Interviewer: The target is a probable branched-chain-amino-acid aminotransferase from a Rhodospirillaceae bacterium.

Target sequence: MSTARYSMLSQVDDWSSGAAWVDGKFVPAGLAAVSVFDWGFTRSDVTYDVVHVWRGQFFRLADHISRFRRSVAGLRMELRLSDIELSEILHGCVRRSGLRDAYVAMILTRGEPNPKWPKRLPSAFKGSNKLVC

Starting nanobody, numbered sequentially along the chain: QVQLVESGGGLVQPGGSLRLSCAASGSTSGILAMGWYRQAPGEQRESVASMFTDGWIQYADSVKGRFTISRDNAKNTVALQMNSLKPEDTAVYYCHAVQDLVDGIRRYWGQGTQVTVSS

Backbone model:
Amino acid sequence: MSTARYSMLSQVDDWSSGAAWVDGKFVPAGLAAVSVFDWGFTRSDVTYDVVHVWRGQFFRLADHISRFRRSVAGLRMELRLSDIELSEILHGCVRRSGLRDAYVAMILTRGEPNPKWPKRLPSAFKGSNKLVC
Amino acid sequence: QVQLVESGGGLVQPGGSLRLSCAASGSTSGILAMGWYRQAPGEQRESVASMFTDGWIQYADSVKGRFTISRDNAKNTVALQMNSLKPEDTAVYYCHAVQDLVDGIRRYWGQGTQVTVSS
């Protein structure tokens, strides 16, 4: 428990229990969220891979990224980031959290369908796949 | 602010070798990764190699086994040893650094150095 919570009546960001990257931004793990209308939630249209960090180092990160990409391709989703960019995000999460022993998940969901495009909505998904780390 | 100073480009024959070097200076606290990108004419800039502060290294598939990224003892200097060069490696190579700051990631680029592989 940090003393920063006593200095402000509003919530101060607490990264010590974990960090996430959602919607292009790093956020404390307690603030990470996806819409309940995301098809990863409503339809289990999601895949993930989890990598272990011990003593501040990832264990077999390249293997986990490769497996994640195979899973993504198997669901016919698209991850627009390069392996290096994905690695930057994962390292950023660990660094911000300060955790030296952790599990880090790479998660891709189908996403939330565009609510302004009702045409053909019952027969096909239209929208962007969503990466959460 | 981080400044990147790079060197080592040039013209070589296929099968030849080149070594690129890049040093970061200025406000270097929070550097998460340093590495190299390249851009051929008419192509998008692509990542080549990156080295993270924990020693983890990522290479593009097209260069694995031929290129080696290394870090100088200063930790804010990276080098790229390029062996068995092919004409498709011809590009402008940019040093790249990623700095992890409270309000987000900052990205920095060198001015680029031309590598030309031609018989």

Designer: All structures and binding effects here are computed estimates, untested by experiment.

Interviewer: The first candidate has L32G in the binder's CDR1 and F52W in CDR2. Is binding predicted to stay unchanged?

Designer: No, predicted binding goes down, so the start remains the running best. One edit strips a side chain and the other enlarges a ring, but neither design has a reliable pose from which to explain the loss.

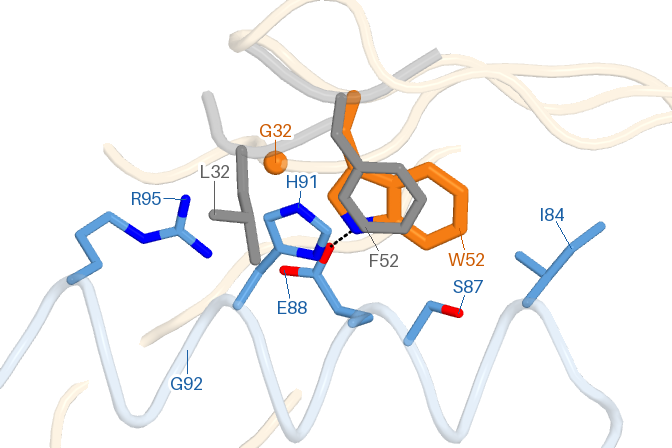
L32G and F52W near target E88, H91 and R95, with old side chains gray, new ones orange and target residues blue. Only one of the repeated predictions is pictured each time, with dashes for its possible hydrogen bonds; the discussion ignores those that don't recur across predictions.

Interviewer: Tighter or looser binding after Q58E in CDR2?

Designer: Looser, by prediction, so it is dropped. A neutral amide becomes a negative charge, but the pose is still too uncertain to say what that charge meets.

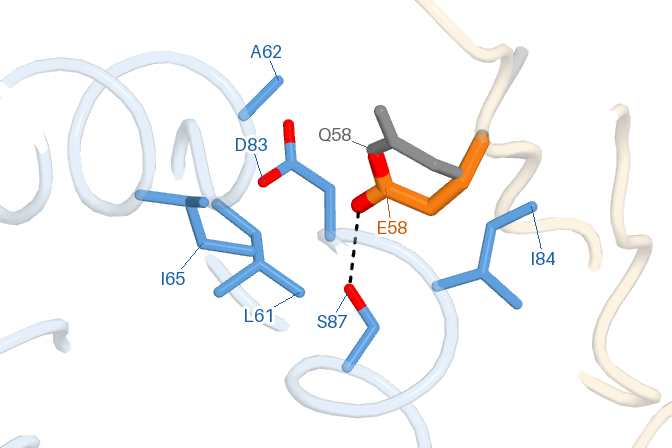
Q58E with target A62, D83, I84 and S87.

Interviewer: Rate G30D in CDR1 with I105F in CDR3.

Designer: Most likely very beneficial: the predicted gain is large, and this becomes the running best. A credible pose now appears. Binder D30 forms a salt bridge with target R5, while F105 rests against target F26, E88 and I89. An aromatic ring plausibly suits that partly hydrophobic patch, though either edit could be responsible.

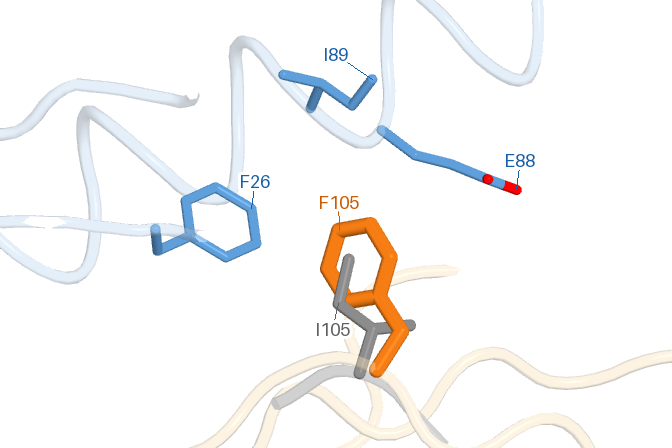
I105F with target F26, E88 and I89.

Interviewer: Is the variant with G104S and F105H in CDR3 a poorer binder than the running best?

Designer: Yes, it is predicted to be far poorer. Glycine 104 only grazes target F26 and R96, and serine gains a backbone hydrogen bond to R96. But the smaller, more polar H105 keeps only target F26 and E88. Losing I89 may be the cost, though the edits aren't separated.

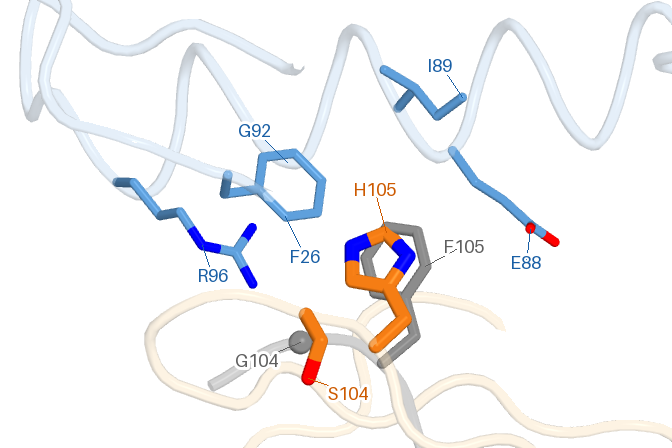
G104S and F105H with target F26, E88, I89 and R96.

Interviewer: I'm thinking about G104Q with F105I. Worth it?

Designer: Probably not; predicted binding falls sharply. Q104 hydrogen-bonds to the backbone of target G24, leans on K25 and makes a backbone hydrogen bond to R96. Yet I105, like histidine, misses target I89. Extra hydrogen bonds apparently don't compensate, and F105 stays.

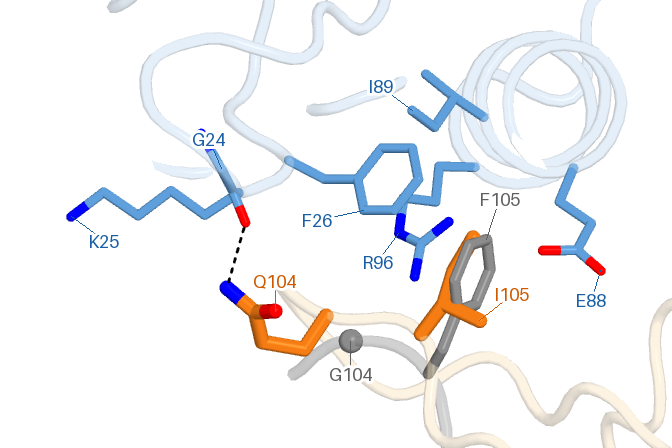
G104Q and F105I with target G24, K25, F26, I89 and R96.

Interviewer: Is the variant with Q58M in CDR2 and D103Y in CDR3 predicted to bind more strongly?

Designer: Yes, it appears to, and both edits are carried forward. M58 keeps glutamine's contacts with target D83 and I84 and adds A62, a reasonable neighbor for a flexible, nonpolar chain. D103 had no lasting contact, whereas Y103 lies against target D13 and W15, hydrogen-bonds to D13 and pairs backbone to backbone with F26. Either edit could supply the gain.

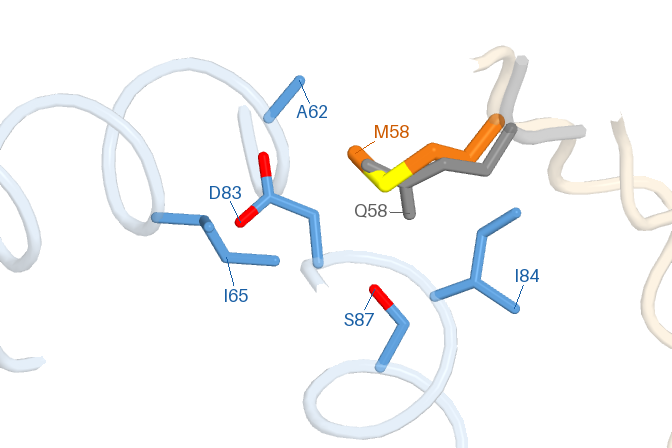
Q58M with target A62, D83 and I84.

Interviewer: Does W56D in CDR2 leave predicted binding unchanged?

Designer: No, predicted binding goes up, giving a new running best. Tryptophan lay against target L61, S87 and H91. Aspartate keeps only H91, but hydrogen-bonds to it, and binder D54 gains a backbone hydrogen bond to target Q57. I infer that these polar links outweigh the lost packing, even with binder D61 now near the like-charged target D83.

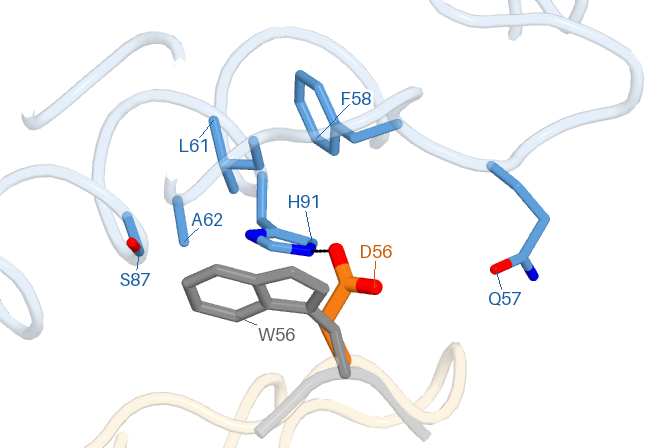
W56D with target Q57, L61, S87 and H91.

Interviewer: Tighter or looser after V102P in CDR3?

Designer: Neither, really, in the predictions, so valine stays. Proline loses valine's contact with target L9 but keeps the backbone hydrogen bond to R96. That suggests the L9 contact contributes little.

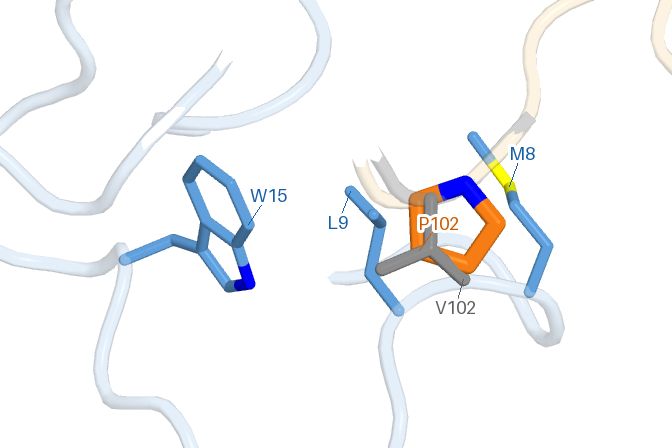
V102P with target M8, L9 and W15.

Interviewer: Rate F52W in CDR2 together with D100L in CDR3.

Designer: Harmful to binding, most likely, so neither is kept. W52 retains phenylalanine's contacts with target S87, E88 and H91 and adds I84. L100 touches target F26, R95 and R96, but gives up aspartate's salt bridges to both arginines. Lost charge pairing is a plausible cause, though the larger ring may share the blame.

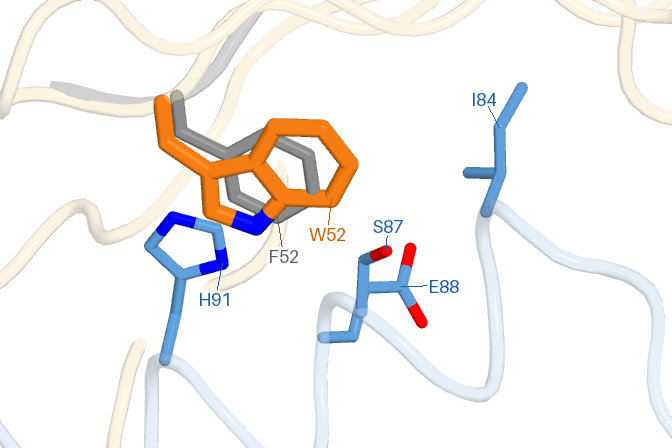
F52W with target I84, S87, E88 and H91.

Interviewer: Is the variant with V98T and F105R in CDR3 a poorer binder than the running best?

Designer: Yes, it is modeled as poorer. T98 keeps valine's contact with target E88 and adds a hydrogen bond. R105 still touches target F26 and forms a salt bridge with E88, but loses I89. Binder R107 meanwhile loses its own bridge to E88, so the new charge may merely replace an existing partner.

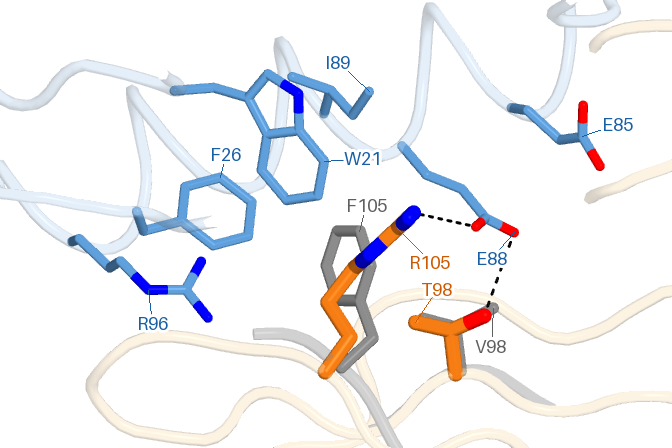
V98T and F105R with target F26, E88 and I89.

Interviewer: What about L101W in CDR3? Worth it?

Designer: Not for binding; no real change is expected, and leucine stays. L101 makes a backbone hydrogen bond to target R96, while tryptophan only brushes that residue. The large ring seems to find nothing useful to rest on.

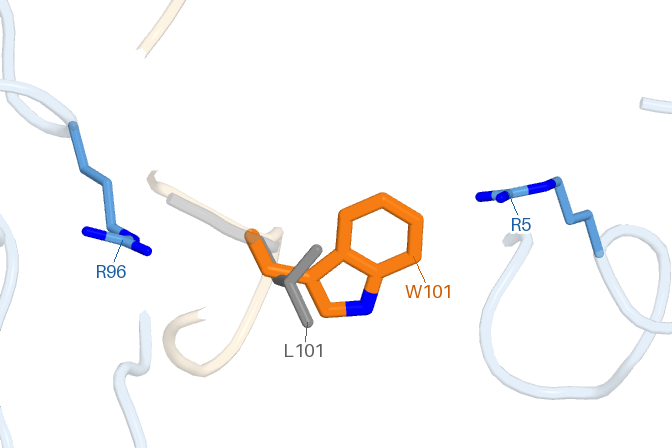
L101W with target R5 and R96.

Interviewer: Is the variant with F52K in CDR2 and V98H in CDR3 predicted to bind more strongly?

Designer: No, it appears to bind far more weakly, and the pose becomes unreliable. In the running best, F52 sits on target S87, E88 and H91, and V98 on E88. Putting charged or polar groups at both positions may disrupt their fit against that helix, but there are no dependable new contacts to check.

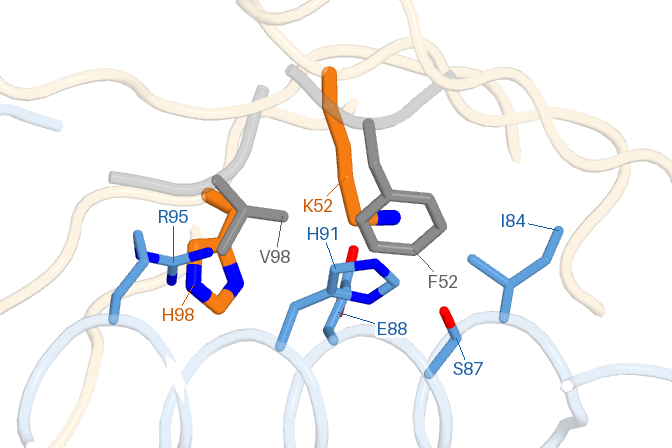
F52K and V98H with target S87, E88 and H91.

Interviewer: Do M58N in CDR2 and L101F in CDR3 leave predicted binding unchanged?

Designer: No, it goes down in the model. The shorter, polar N58 trades methionine's contacts with target A62 and D83 for contact with I84 and a hydrogen bond to S87. F101 keeps leucine's backbone hydrogen bond to target R96. Since 101 tolerated tryptophan, I suspect 58, without proof.

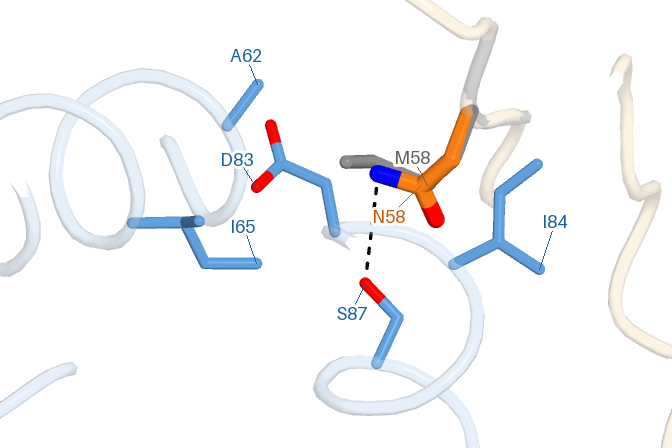
M58N with target A62, D83, I84 and S87.

Interviewer: Tighter or looser after F105Y in CDR3?

Designer: Looser, the prediction says, so phenylalanine stays. Tyrosine adds just a hydroxyl, yet keeps only target F26, losing E88 and I89. This single edit supports what the pairs suggested: every replacement for F105 misses I89, and the site seems to prefer a plain nonpolar ring.

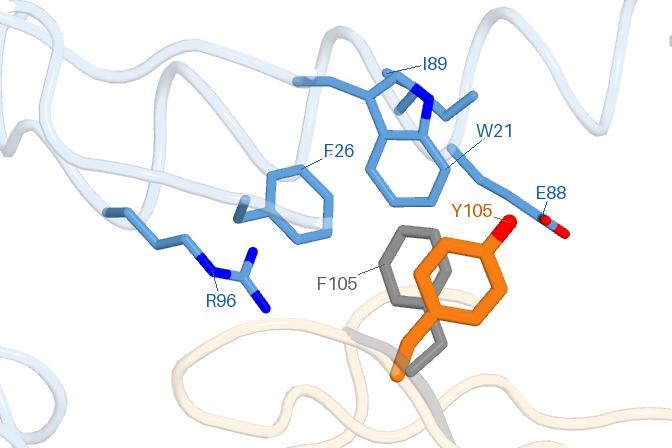
F105Y with target F26, E88 and I89.

Interviewer: Rate D56Y with M58Q, both in CDR2.

Designer: Neutral for binding, most likely, so the running best stands. Y56 gives up the hydrogen bond to target H91, but rests on L61, A62 and H91 and hydrogen-bonds to A62's backbone. Q58 keeps target D83 and swaps A62 for I84. The changes may offset each other, and a ring at 56 is evidently not ruled out.

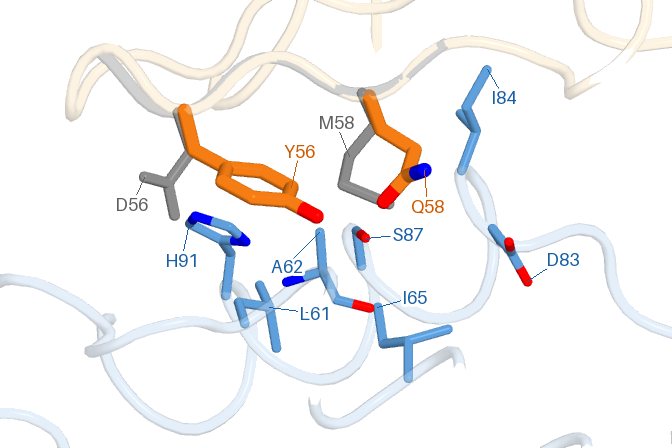
D56Y and M58Q with target L61, A62, D83, I84 and H91.

Interviewer: Is the variant with D100Y and V102L in CDR3 a poorer binder than the running best?

Designer: Yes, poorer by prediction. Y100 touches target R96 but forfeits the salt bridges to R95 and R96. L102 shifts from target L9 to W15 and keeps its backbone hydrogen bond to R96. Both candidates lacking D100 fare worse, which points to its charge, although each carries a second edit.

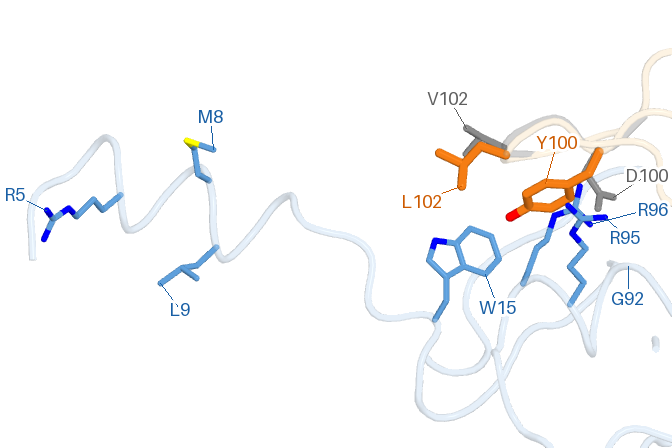
D100Y and V102L with target L9, W15, R95 and R96.

Interviewer: I'm considering D54N in CDR2 with G104S in CDR3. Worth it?

Designer: Probably, yes. A gain is predicted, and this becomes the running best. N54 exchanges aspartate's hydrogen bond to target H91 for one to the backbone of G56, keeping its link to Q57. S104 makes the same backbone hydrogen bond to target R96 that glycine now makes. Elsewhere, binder D56 bonds to target Q57, and binder D30 and I31 engage target R95. Those added polar links may explain the gain, but neither edit can claim it alone.

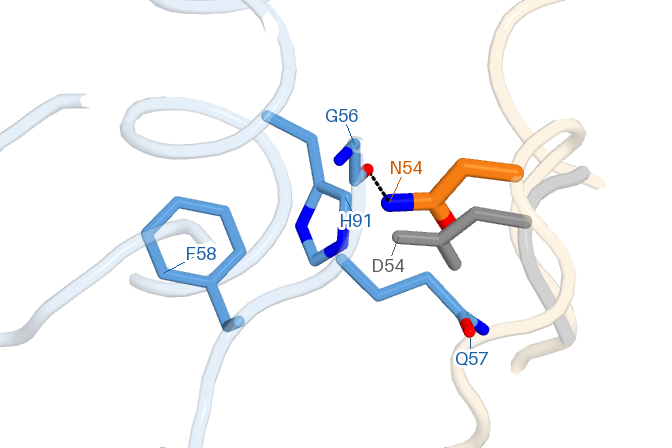
D54N with target G56, Q57 and H91.

Interviewer: Is the variant with D30N in CDR1 and S104D in CDR3 predicted to bind more strongly?

Designer: No, it appears comparable, so neither edit is kept. N30 loses aspartate's salt bridge and backbone hydrogen bond to target R95, leaving a glancing contact. D104 retains serine's backbone hydrogen bond to target R96. The contacts don't explain why the loss at 30 goes unpunished.

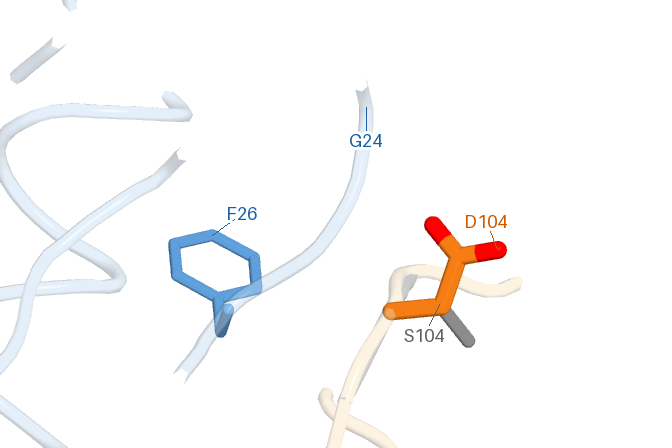
S104D with target G24 and F26.

Interviewer: Which design comes out best overall?

Designer: The one carrying G30D, D54N, W56D, Q58M, D103Y, G104S and I105F. It has a confidently modeled interface and is predicted to bind far better than the start.

Its sequence is: QVQLVESGGGLVQPGGSLRLSCAASGSTSDILAMGWYRQAPGEQRESVASMFTNGDIMYADSVKGRFTISRDNAKNTVALQMNSLKPEDTAVYYCHAVQDLVYSFRRYWGQGTQVTVSS

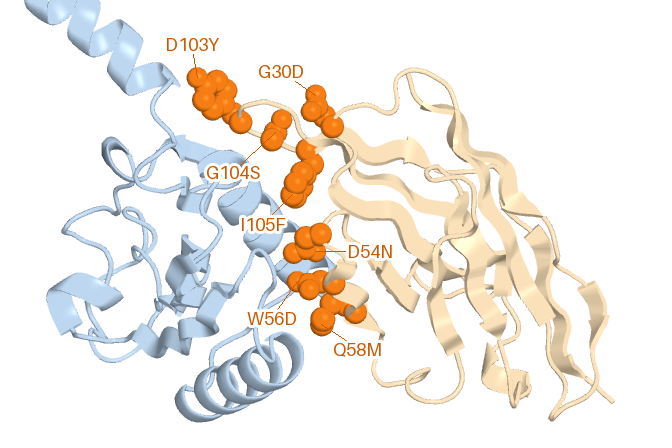
The whole final complex, with the target pale blue, the binder pale orange and side chains that differ from the start as orange spheres.

Interviewer: What does this target want from a binder?

Designer: The predictions favor phenylalanine at binder 105, against target F26, E88 and I89. They also favor aspartate at 100, pairing with target R95 and R96, while the backbone of binder 101, 102 and 104 hydrogen-bonds to R96. Side chains at 101 and 102 seem to have some latitude. Y103 adds contact with target W15 and F26, and R107 pairs with target E88. D30 pairs with target R95, though it may be dispensable.

Along the target's helix, the favored arrangement has binder F52 on S87, E88 and H91, with V98 beside E88. Binder N54 and D56 supply hydrogen bonds around target G56, Q57 and H91, and M58 reaches target L61, A62 and D83, although Y56 with Q58 does about as well.

The predictions argue most clearly against replacing F105. Glutamate at 58 fares worse in the starting design, and paired edits caution against removing the charge at 100, enlarging 52, or making 52 and 98 polar together. New hydrogen bonds or salt bridges don't appear to make up for losing the fit of that ring at 105.